Tuning a nanobody against a bacterial YdeI/OmpD-associated family protein

A binder for this site had to cover hydrophobic side chains set among acidic and basic ones, burying the former without stranding the latter away from water. The surface was mostly helical, with adjoining loops, and belonged to a bacterial YdeI/OmpD-associated family protein.

Target: MVSTTHGESKPIDCPIGREAFDFDPELAEAFNKLTPGRKKSYVINLNSAKKPETRVARIAKFREKILSGKGAMER

Starting nanobody: QVQLQESGGGLVQAGGSLRLSCAASGRTESIIPMGWFRQAPGKEREFVAAINIIYGHLNYADSVKGRFTISRDNAKNTVYLQMNSLKPEDTAVYYCAALALERNGYLKSYWGQGTQVTVSS

Structure prediction before any mutation:
Amino acid sequence: MVSTTHGESKPIDCPIGREAFDFDPELAEAFNKLTPGRKKSYVINLNSAKKPETRVARIAKFREKILSGKGAMER
Amino acid sequence: QVQLQESGGGLVQAGGSLRLSCAASGRTESIIPMGWFRQAPGKEREFVAAINIIYGHLNYADSVKGRFTISRDNAKNTVYLQMNSLKPEDTAVYYCAALALERNGYLKSYWGQGTQVTVSS
């Protein structure tokens, strides 16, 4: 049985990560293959950044970890 | 705010080449990646290629790898798409796009008007 769509949610967003994935499909594919816990580890880390520049820098640093299938704290 | 202007589209025979250009103006210092998307009639817009201006990494759609090359001229805030070995299935409107960091901390997408590329067999 497949989960049904819940048609009312329209979160405005993770302001930085989703847009970056449109320009980096390799990263997007790798991120989508992560387990839910590993995905959550990146969301938590990125949301803890107070400055937008810090979030952008963290995405760039996390790129190799995500491509390797790891969570933010792994290694 | 950022404005993008594409140029270089046209009609070319299969096997031929075209070079697209995209000039950015406005608050270009806030741009993070620039790239190209395309839309053929009756199809959804699809990613073609992008370059991260700050960190340098490149991305290509599988369908264009080895045939298309994205490059950049920092002095002119211009990104190029060299399209070689063109096929009829490359026929589409090609859009330049950029993602910029706005002062409010959000990213915003900016899009050009598109340039038609038609590849005849």

All structures and effects were computed, and none was confirmed by experiment. Numbering ran sequentially along each chain, without an antibody scheme. Each step made substitutions in the template, the best nanobody so far, and was compared with it.

The first step was p.Ile32Leu + p.His57Asp. In CDR1, Ile32 touched target Val56; in CDR2, His57 hydrogen-bonded to target Asp24 and rested on Arg63. The computed result was weaker binding. No reliable pose emerged, though an aspartate near Asp24 could have been repelled.

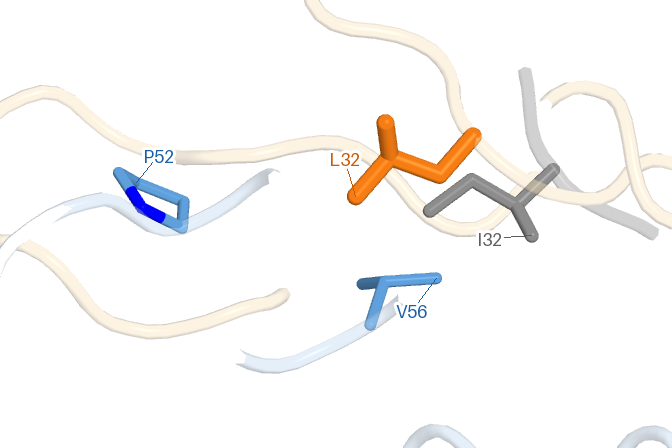
Close-up of p.Ile32Leu near target Pro52 and Val56, with the old side chain gray, the new one orange and target residues blue. Here and below, any dashes link polar atoms that lie close in one sampled model; the text goes by what most predictions agree on, which may be fewer bonds.

Next came p.Pro33Asn + p.Asn59Tyr. Pro33 in CDR1 lay against target Phe23, while Asn59 in CDR2 hydrogen-bonded to target Asp24 and touched Pro25. The pair compromised predicted affinity. The complex was too uncertain to show why.

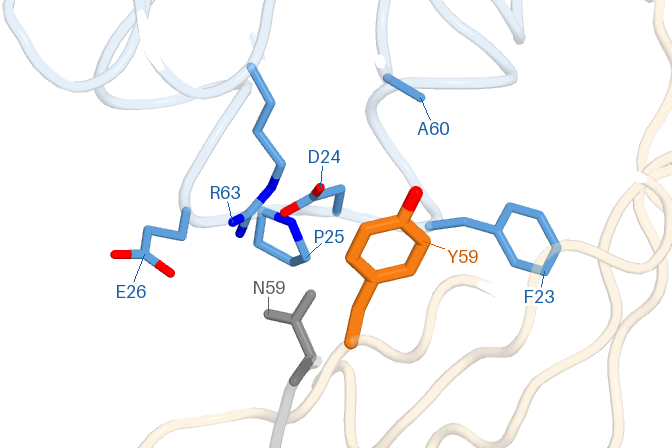
Position 59 in p.Asn59Tyr, with target Asp24, Pro25 and Glu26.

In p.Pro33Arg + p.Leu99Pro, Pro33 changed alongside CDR3's Leu99, which covered target Glu19, Ala20 and Phe23. Modelled binding came out weaker than the template's. No dependable pose was found; proline may have distorted CDR3.

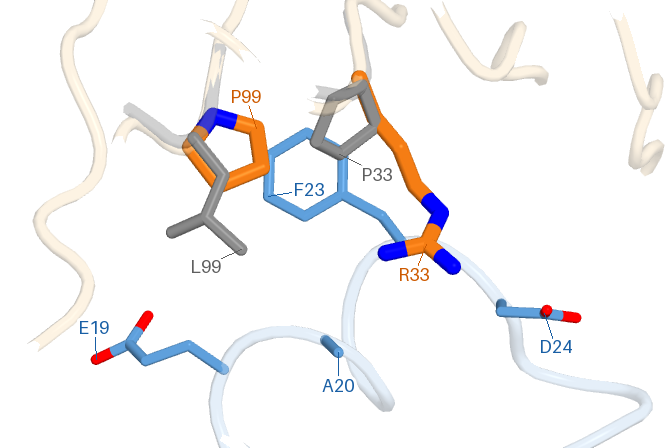
The p.Pro33Arg + p.Leu99Pro variant laid onto the earlier pose, near target Glu19, Ala20 and Phe23.

The step p.Pro33His + p.Leu107Tyr replaced the same proline and a CDR3 leucine that grazed target Pro15, Ile16 and Glu19. Much tighter binding was computed, and this became the template. His33 kept the Phe23 contact. Tyr107 hydrogen-bonded to the backbone of target Ile16 and lay against Gly17 and Ala20, while the binder's Gly105 backbone bonded to target Arg55. Tyrosine's hydroxyl-bearing ring plausibly suited an exposed loop backbone, although either substitution could have driven the gain.

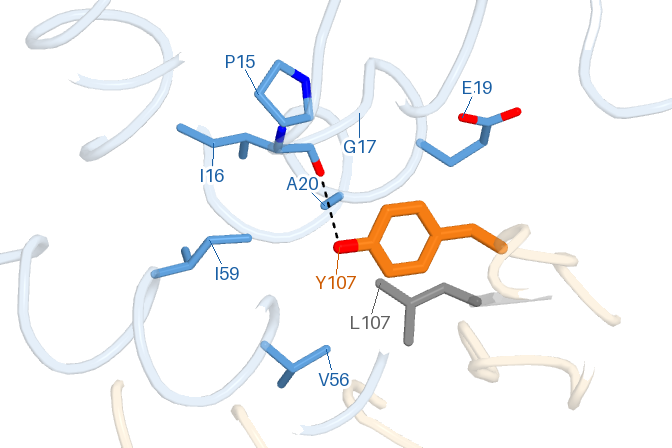
Position 107 in p.Leu107Tyr, with target Ile16, Gly17 and Ala20.

With p.Ile32Lys + p.His57Ala, the residues touching target Val56 and Arg63, respectively, were replaced. Predicted affinity was severely compromised. Lys32 found no stable partner, Ala57 hardly reached Arg63, and the pose shifted. Despite new contacts elsewhere, Tyr107 lost its hydrogen bond and binder Leu101 left target Pro52, suggesting a poorer overall fit.

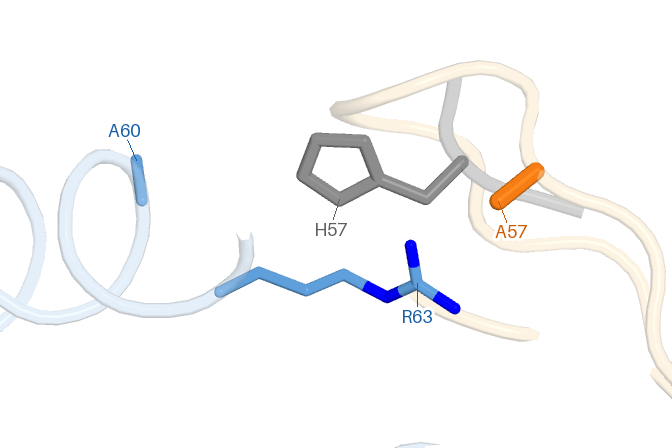
Position 57 in p.His57Ala, with target Ala60 and Arg63.

The pair p.Tyr55Leu + p.Leu99Ile altered CDR2's Tyr55, which rested on target Ala60, and the leucine beside target Phe23. Modelled binding came out far weaker. Both replacements were hydrophobic, yet no credible pose remained to explain the loss.

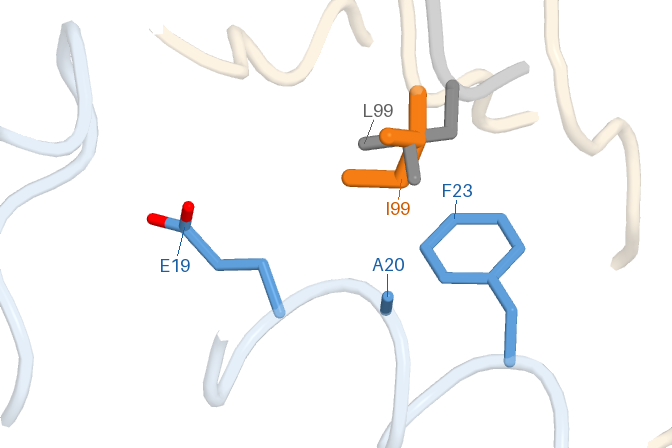
Position 99 in p.Leu99Ile, with target Glu19, Ala20 and Phe23.

Both substitutions in p.Glu102Leu + p.Tyr106Arg fell in CDR3, where Glu102 had no lasting target contact and Tyr106 touched target Pro11. The calculation gave tighter binding, and both were carried forward. Neither new residue held a steady contact, and Ile32 loosened from target Val56, so the contacts left the gain unexplained.

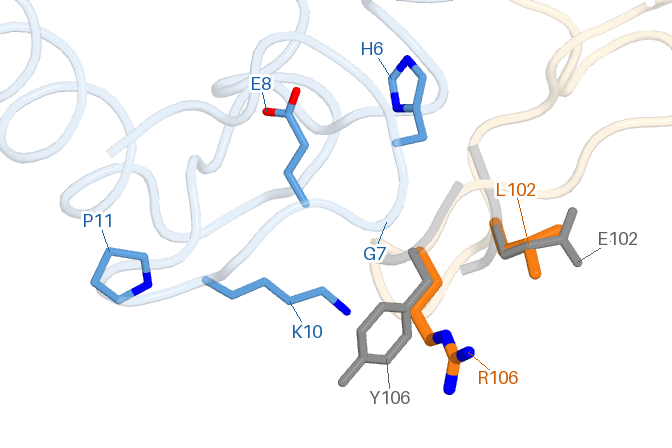
The pair p.Glu102Leu + p.Tyr106Arg, with target Glu8, Lys10 and Pro11.

Before p.His57Met + p.Ala98Met, His57 lay against target Ala60 and Arg63, and CDR3's Ala98 skimmed target Phe23. Expected affinity dropped sharply. Met57 kept only Arg63, and Met98 added no real packing. Binder Asn59 gained a hydrogen bond to Arg63 but lost contacts along target Asp24 to Glu26, perhaps a costly exchange.

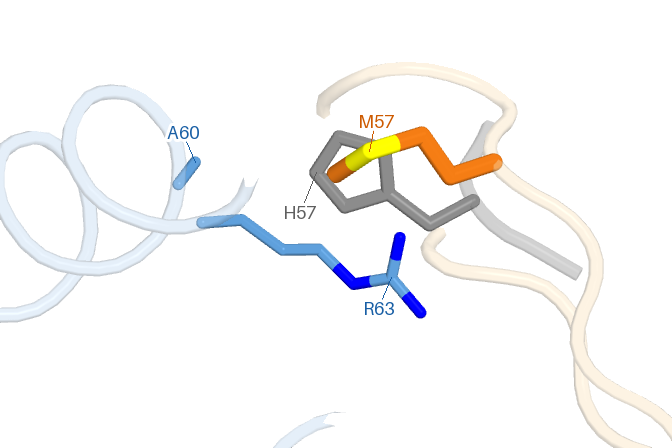
Position 57 in p.His57Met, with target Ala60 and Arg63.

The step p.Tyr55Val + p.Asn59Glu changed the tyrosine on target Ala60 and the asparagine, which now hydrogen-bonded to both target Asp24 and the Glu26 backbone. Predicted binding came out much weaker. Val55 still touched Ala60. Glu59 formed a salt bridge with target Arg63 but sat close to Asp24 and Glu26, where repulsion may have outweighed it.

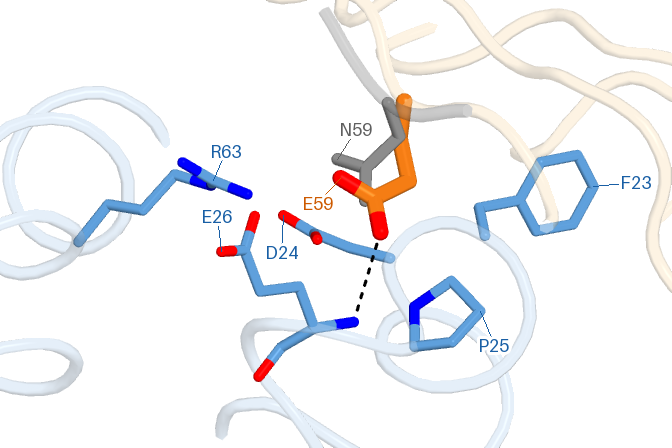
Position 59 in p.Asn59Glu, with target Asp24, Glu26 and Arg63.

In p.His57Thr + p.Leu99Phe, the histidine on target Ala60 and Arg63 shrank, and the leucine on target Glu19, Ala20 and Phe23 grew. Far weaker binding was computed. Thr57 scarcely reached Arg63. Phe99 kept leucine's partners, but the hydrogen bonds to the target's Ile16 and Glu26 backbones vanished, possibly because the altered sizes unsettled the fit.

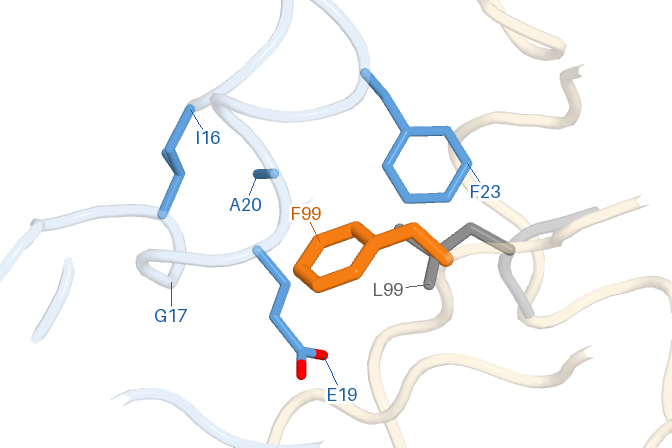
Position 99 in p.Leu99Phe, with target Glu19, Ala20 and Phe23.

The pair p.Tyr55Leu + p.Leu99Glu revisited the residues covering target Ala60 and Phe23. It greatly compromised predicted affinity. No trustworthy pose resulted, although a carboxylate would be expected to fit poorly between target Glu19 and Phe23.

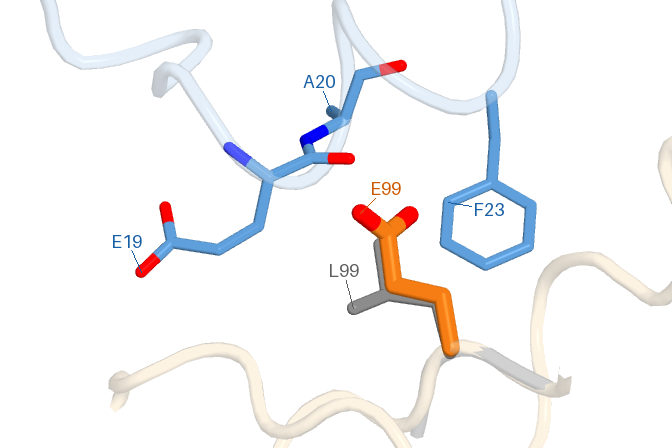
The p.Leu99Glu variant laid onto the earlier pose, near target Glu19, Ala20 and Phe23.

Then p.Ile32Tyr + p.Asn59Gln enlarged an isoleucine that now only brushed target Val56 and the asparagine bonded to target Asp24. Modelled binding came out far below the template's. Tyr32 packed against Val56, and Gln59 hydrogen-bonded to target Glu26 but gave up the Asp24 bond and the Pro25 contact. The longer amide may have fitted less well.

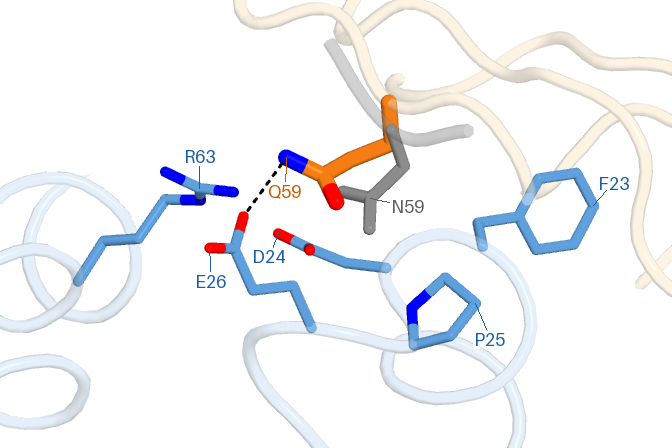
Position 59 in p.Asn59Gln, with target Asp24, Pro25 and Glu26.

The step p.Leu58Phe + p.Leu99Ile replaced a CDR2 leucine that grazed target Glu26 and Arg63, plus the leucine spanning target Glu19, Ala20 and Phe23. The calculation gave much weaker binding. Phe58 made no lasting contact, Ile99 missed Ala20, and the Gly105 bond to target Arg55 disappeared. Branching nearer the backbone may have cost position 99 its reach.

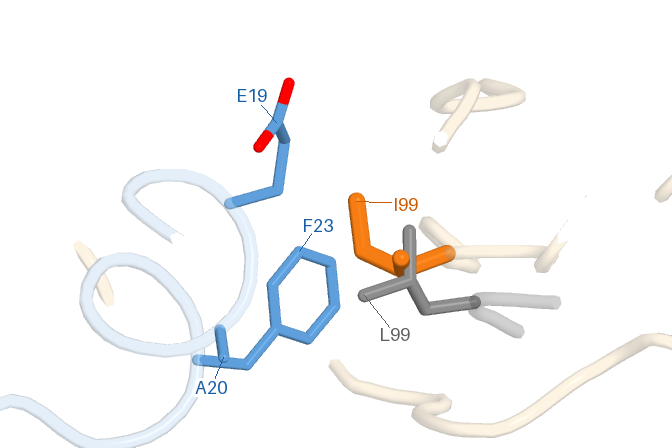
Position 99 in p.Leu99Ile, with target Glu19, Ala20 and Phe23.

The same leucines, one peripheral and one against target Phe23, changed in p.Leu58Pro + p.Leu99Pro. Expected affinity was badly compromised. No pose could be assigned with confidence; proline lacks a backbone NH and could have disrupted either segment.

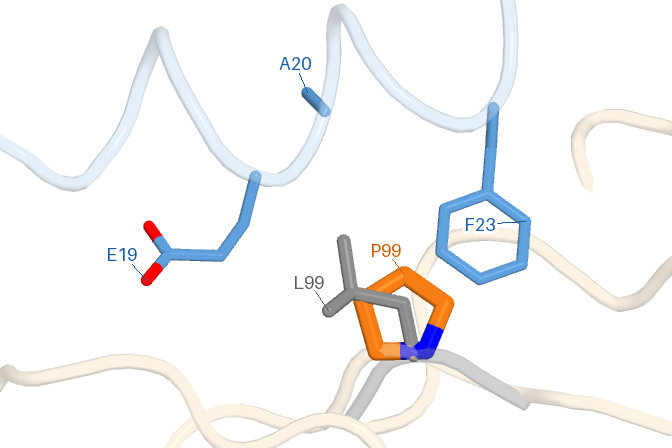
Position 99 in p.Leu99Pro, with target Glu19, Ala20 and Phe23.

In p.Asn59Lys + p.Tyr107Leu, the side chains hydrogen-bonded to target Asp24 and the Ile16 backbone were replaced. Predicted binding came out much weaker. Lys59 formed a salt bridge with target Glu26 but approached the like-charged Arg63, which binder His57 no longer touched. Leu107 contacted target Pro15 and Ala20 without a hydrogen bond. Either change could have been costly.

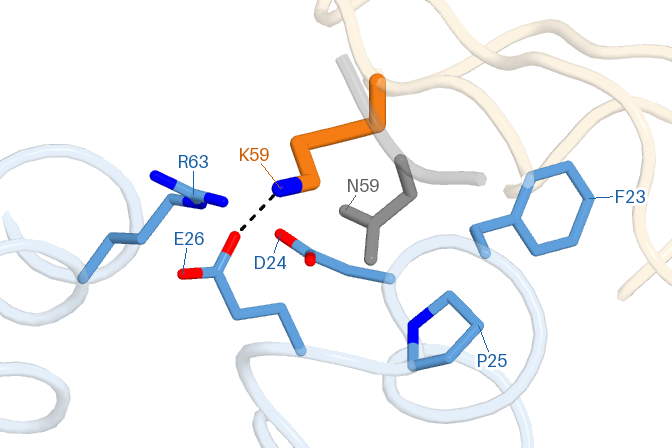
Position 59 in p.Asn59Lys, with target Asp24, Glu26 and Arg63.

The pair p.His33Val + p.Tyr107Leu removed the ring on target Phe23 and the tyrosine bonded to target Ile16. Far weaker binding was computed. Val33 still touched Phe23, and Leu107 touched target Ile16 and Glu19, but the Ile16 bond was gone. As in the preceding step, Gly105 also lost its bond to target Arg55, hinting that tyrosine helped position CDR3.

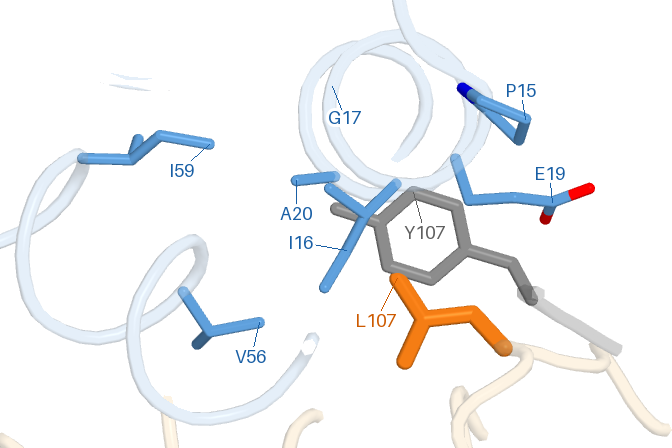
Position 107 in p.Tyr107Leu, with target Ile16, Glu19 and Ala20.

With p.Ala98Tyr + p.Leu99Val, the alanine skimming target Phe23 grew and the leucine covering it shrank. Predicted affinity fell steeply. Tyr98 found no steady partner. Val99 and Tyr107 both lacked contact with target Ala20, and although His33 reached it, that apparently did not compensate.

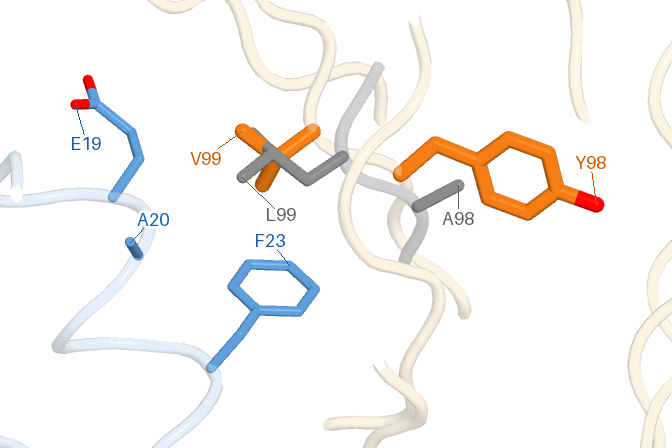
The pair p.Ala98Tyr + p.Leu99Val, with target Glu19, Ala20 and Phe23.

The step p.Tyr55Arg + p.Asn59Val replaced the tyrosine on target Ala60 and the asparagine bonded to target Asp24 and Glu26. Modelled binding came out stronger, and the pair was kept. Binder Arg55 lay along target Ala60 and Lys61, presumably using its long aliphatic stem, while Val59 touched Asp24 without hydrogen bonds. Binder Ile32 and Ile54 settled on target Val56, and Leu101 on target Glu53. Broader packing may have repaid the lost bonds.

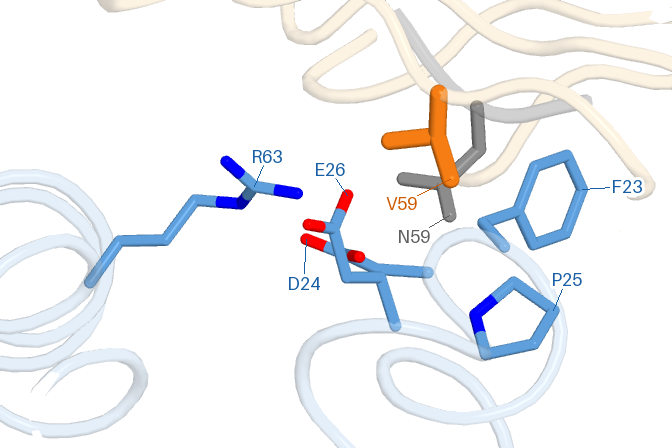
Position 59 in p.Asn59Val, with target Asp24, Pro25 and Glu26.

The best design thus carried p.Pro33His + p.Tyr55Arg + p.Asn59Val + p.Glu102Leu + p.Tyr106Arg + p.Leu107Tyr. It had a confidently modelled interface and was predicted to bind far better than the starting nanobody.

Final nanobody: QVQLQESGGGLVQAGGSLRLSCAASGRTESIIHMGWFRQAPGKEREFVAAINIIRGHLVYADSVKGRFTISRDNAKNTVYLQMNSLKPEDTAVYYCAALALLRNGRYKSYWGQGTQVTVSS

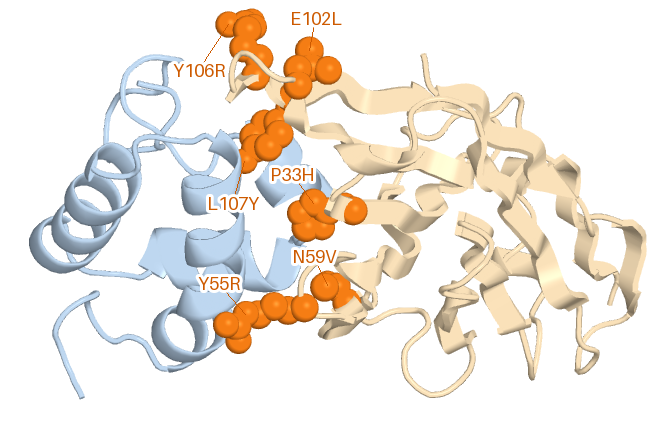
The whole final complex, with the target pale blue, the binder pale orange and side chains differing from the start as orange spheres.

The predictions favored enclosing target Phe23 with the binder's His33, Ala50, Ala97, Leu99 and framework Phe37 and Phe47. They also favored aliphatic residues at binder positions 32, 54 and 101 around target Val56, tyrosine at 107 bonding to the target's Ile16 backbone, and the Gly105 backbone bonding to target Arg55. In CDR2, the preferred combination was a long arginine at 55 along target Ala60 and Lys61, histidine at 57 against target Arg63, and a small, uncharged residue at 59.

Because substitutions came in pairs, preferences at single positions remained inferences. Every variant that replaced Leu99 or His57, enlarged Ala98 or restored leucine at 107 was predicted to bind worse. The predictions also argued against proline at 58 or 99, and against either charge at 59, where a salt bridge to one target residue brought a like charge close to another.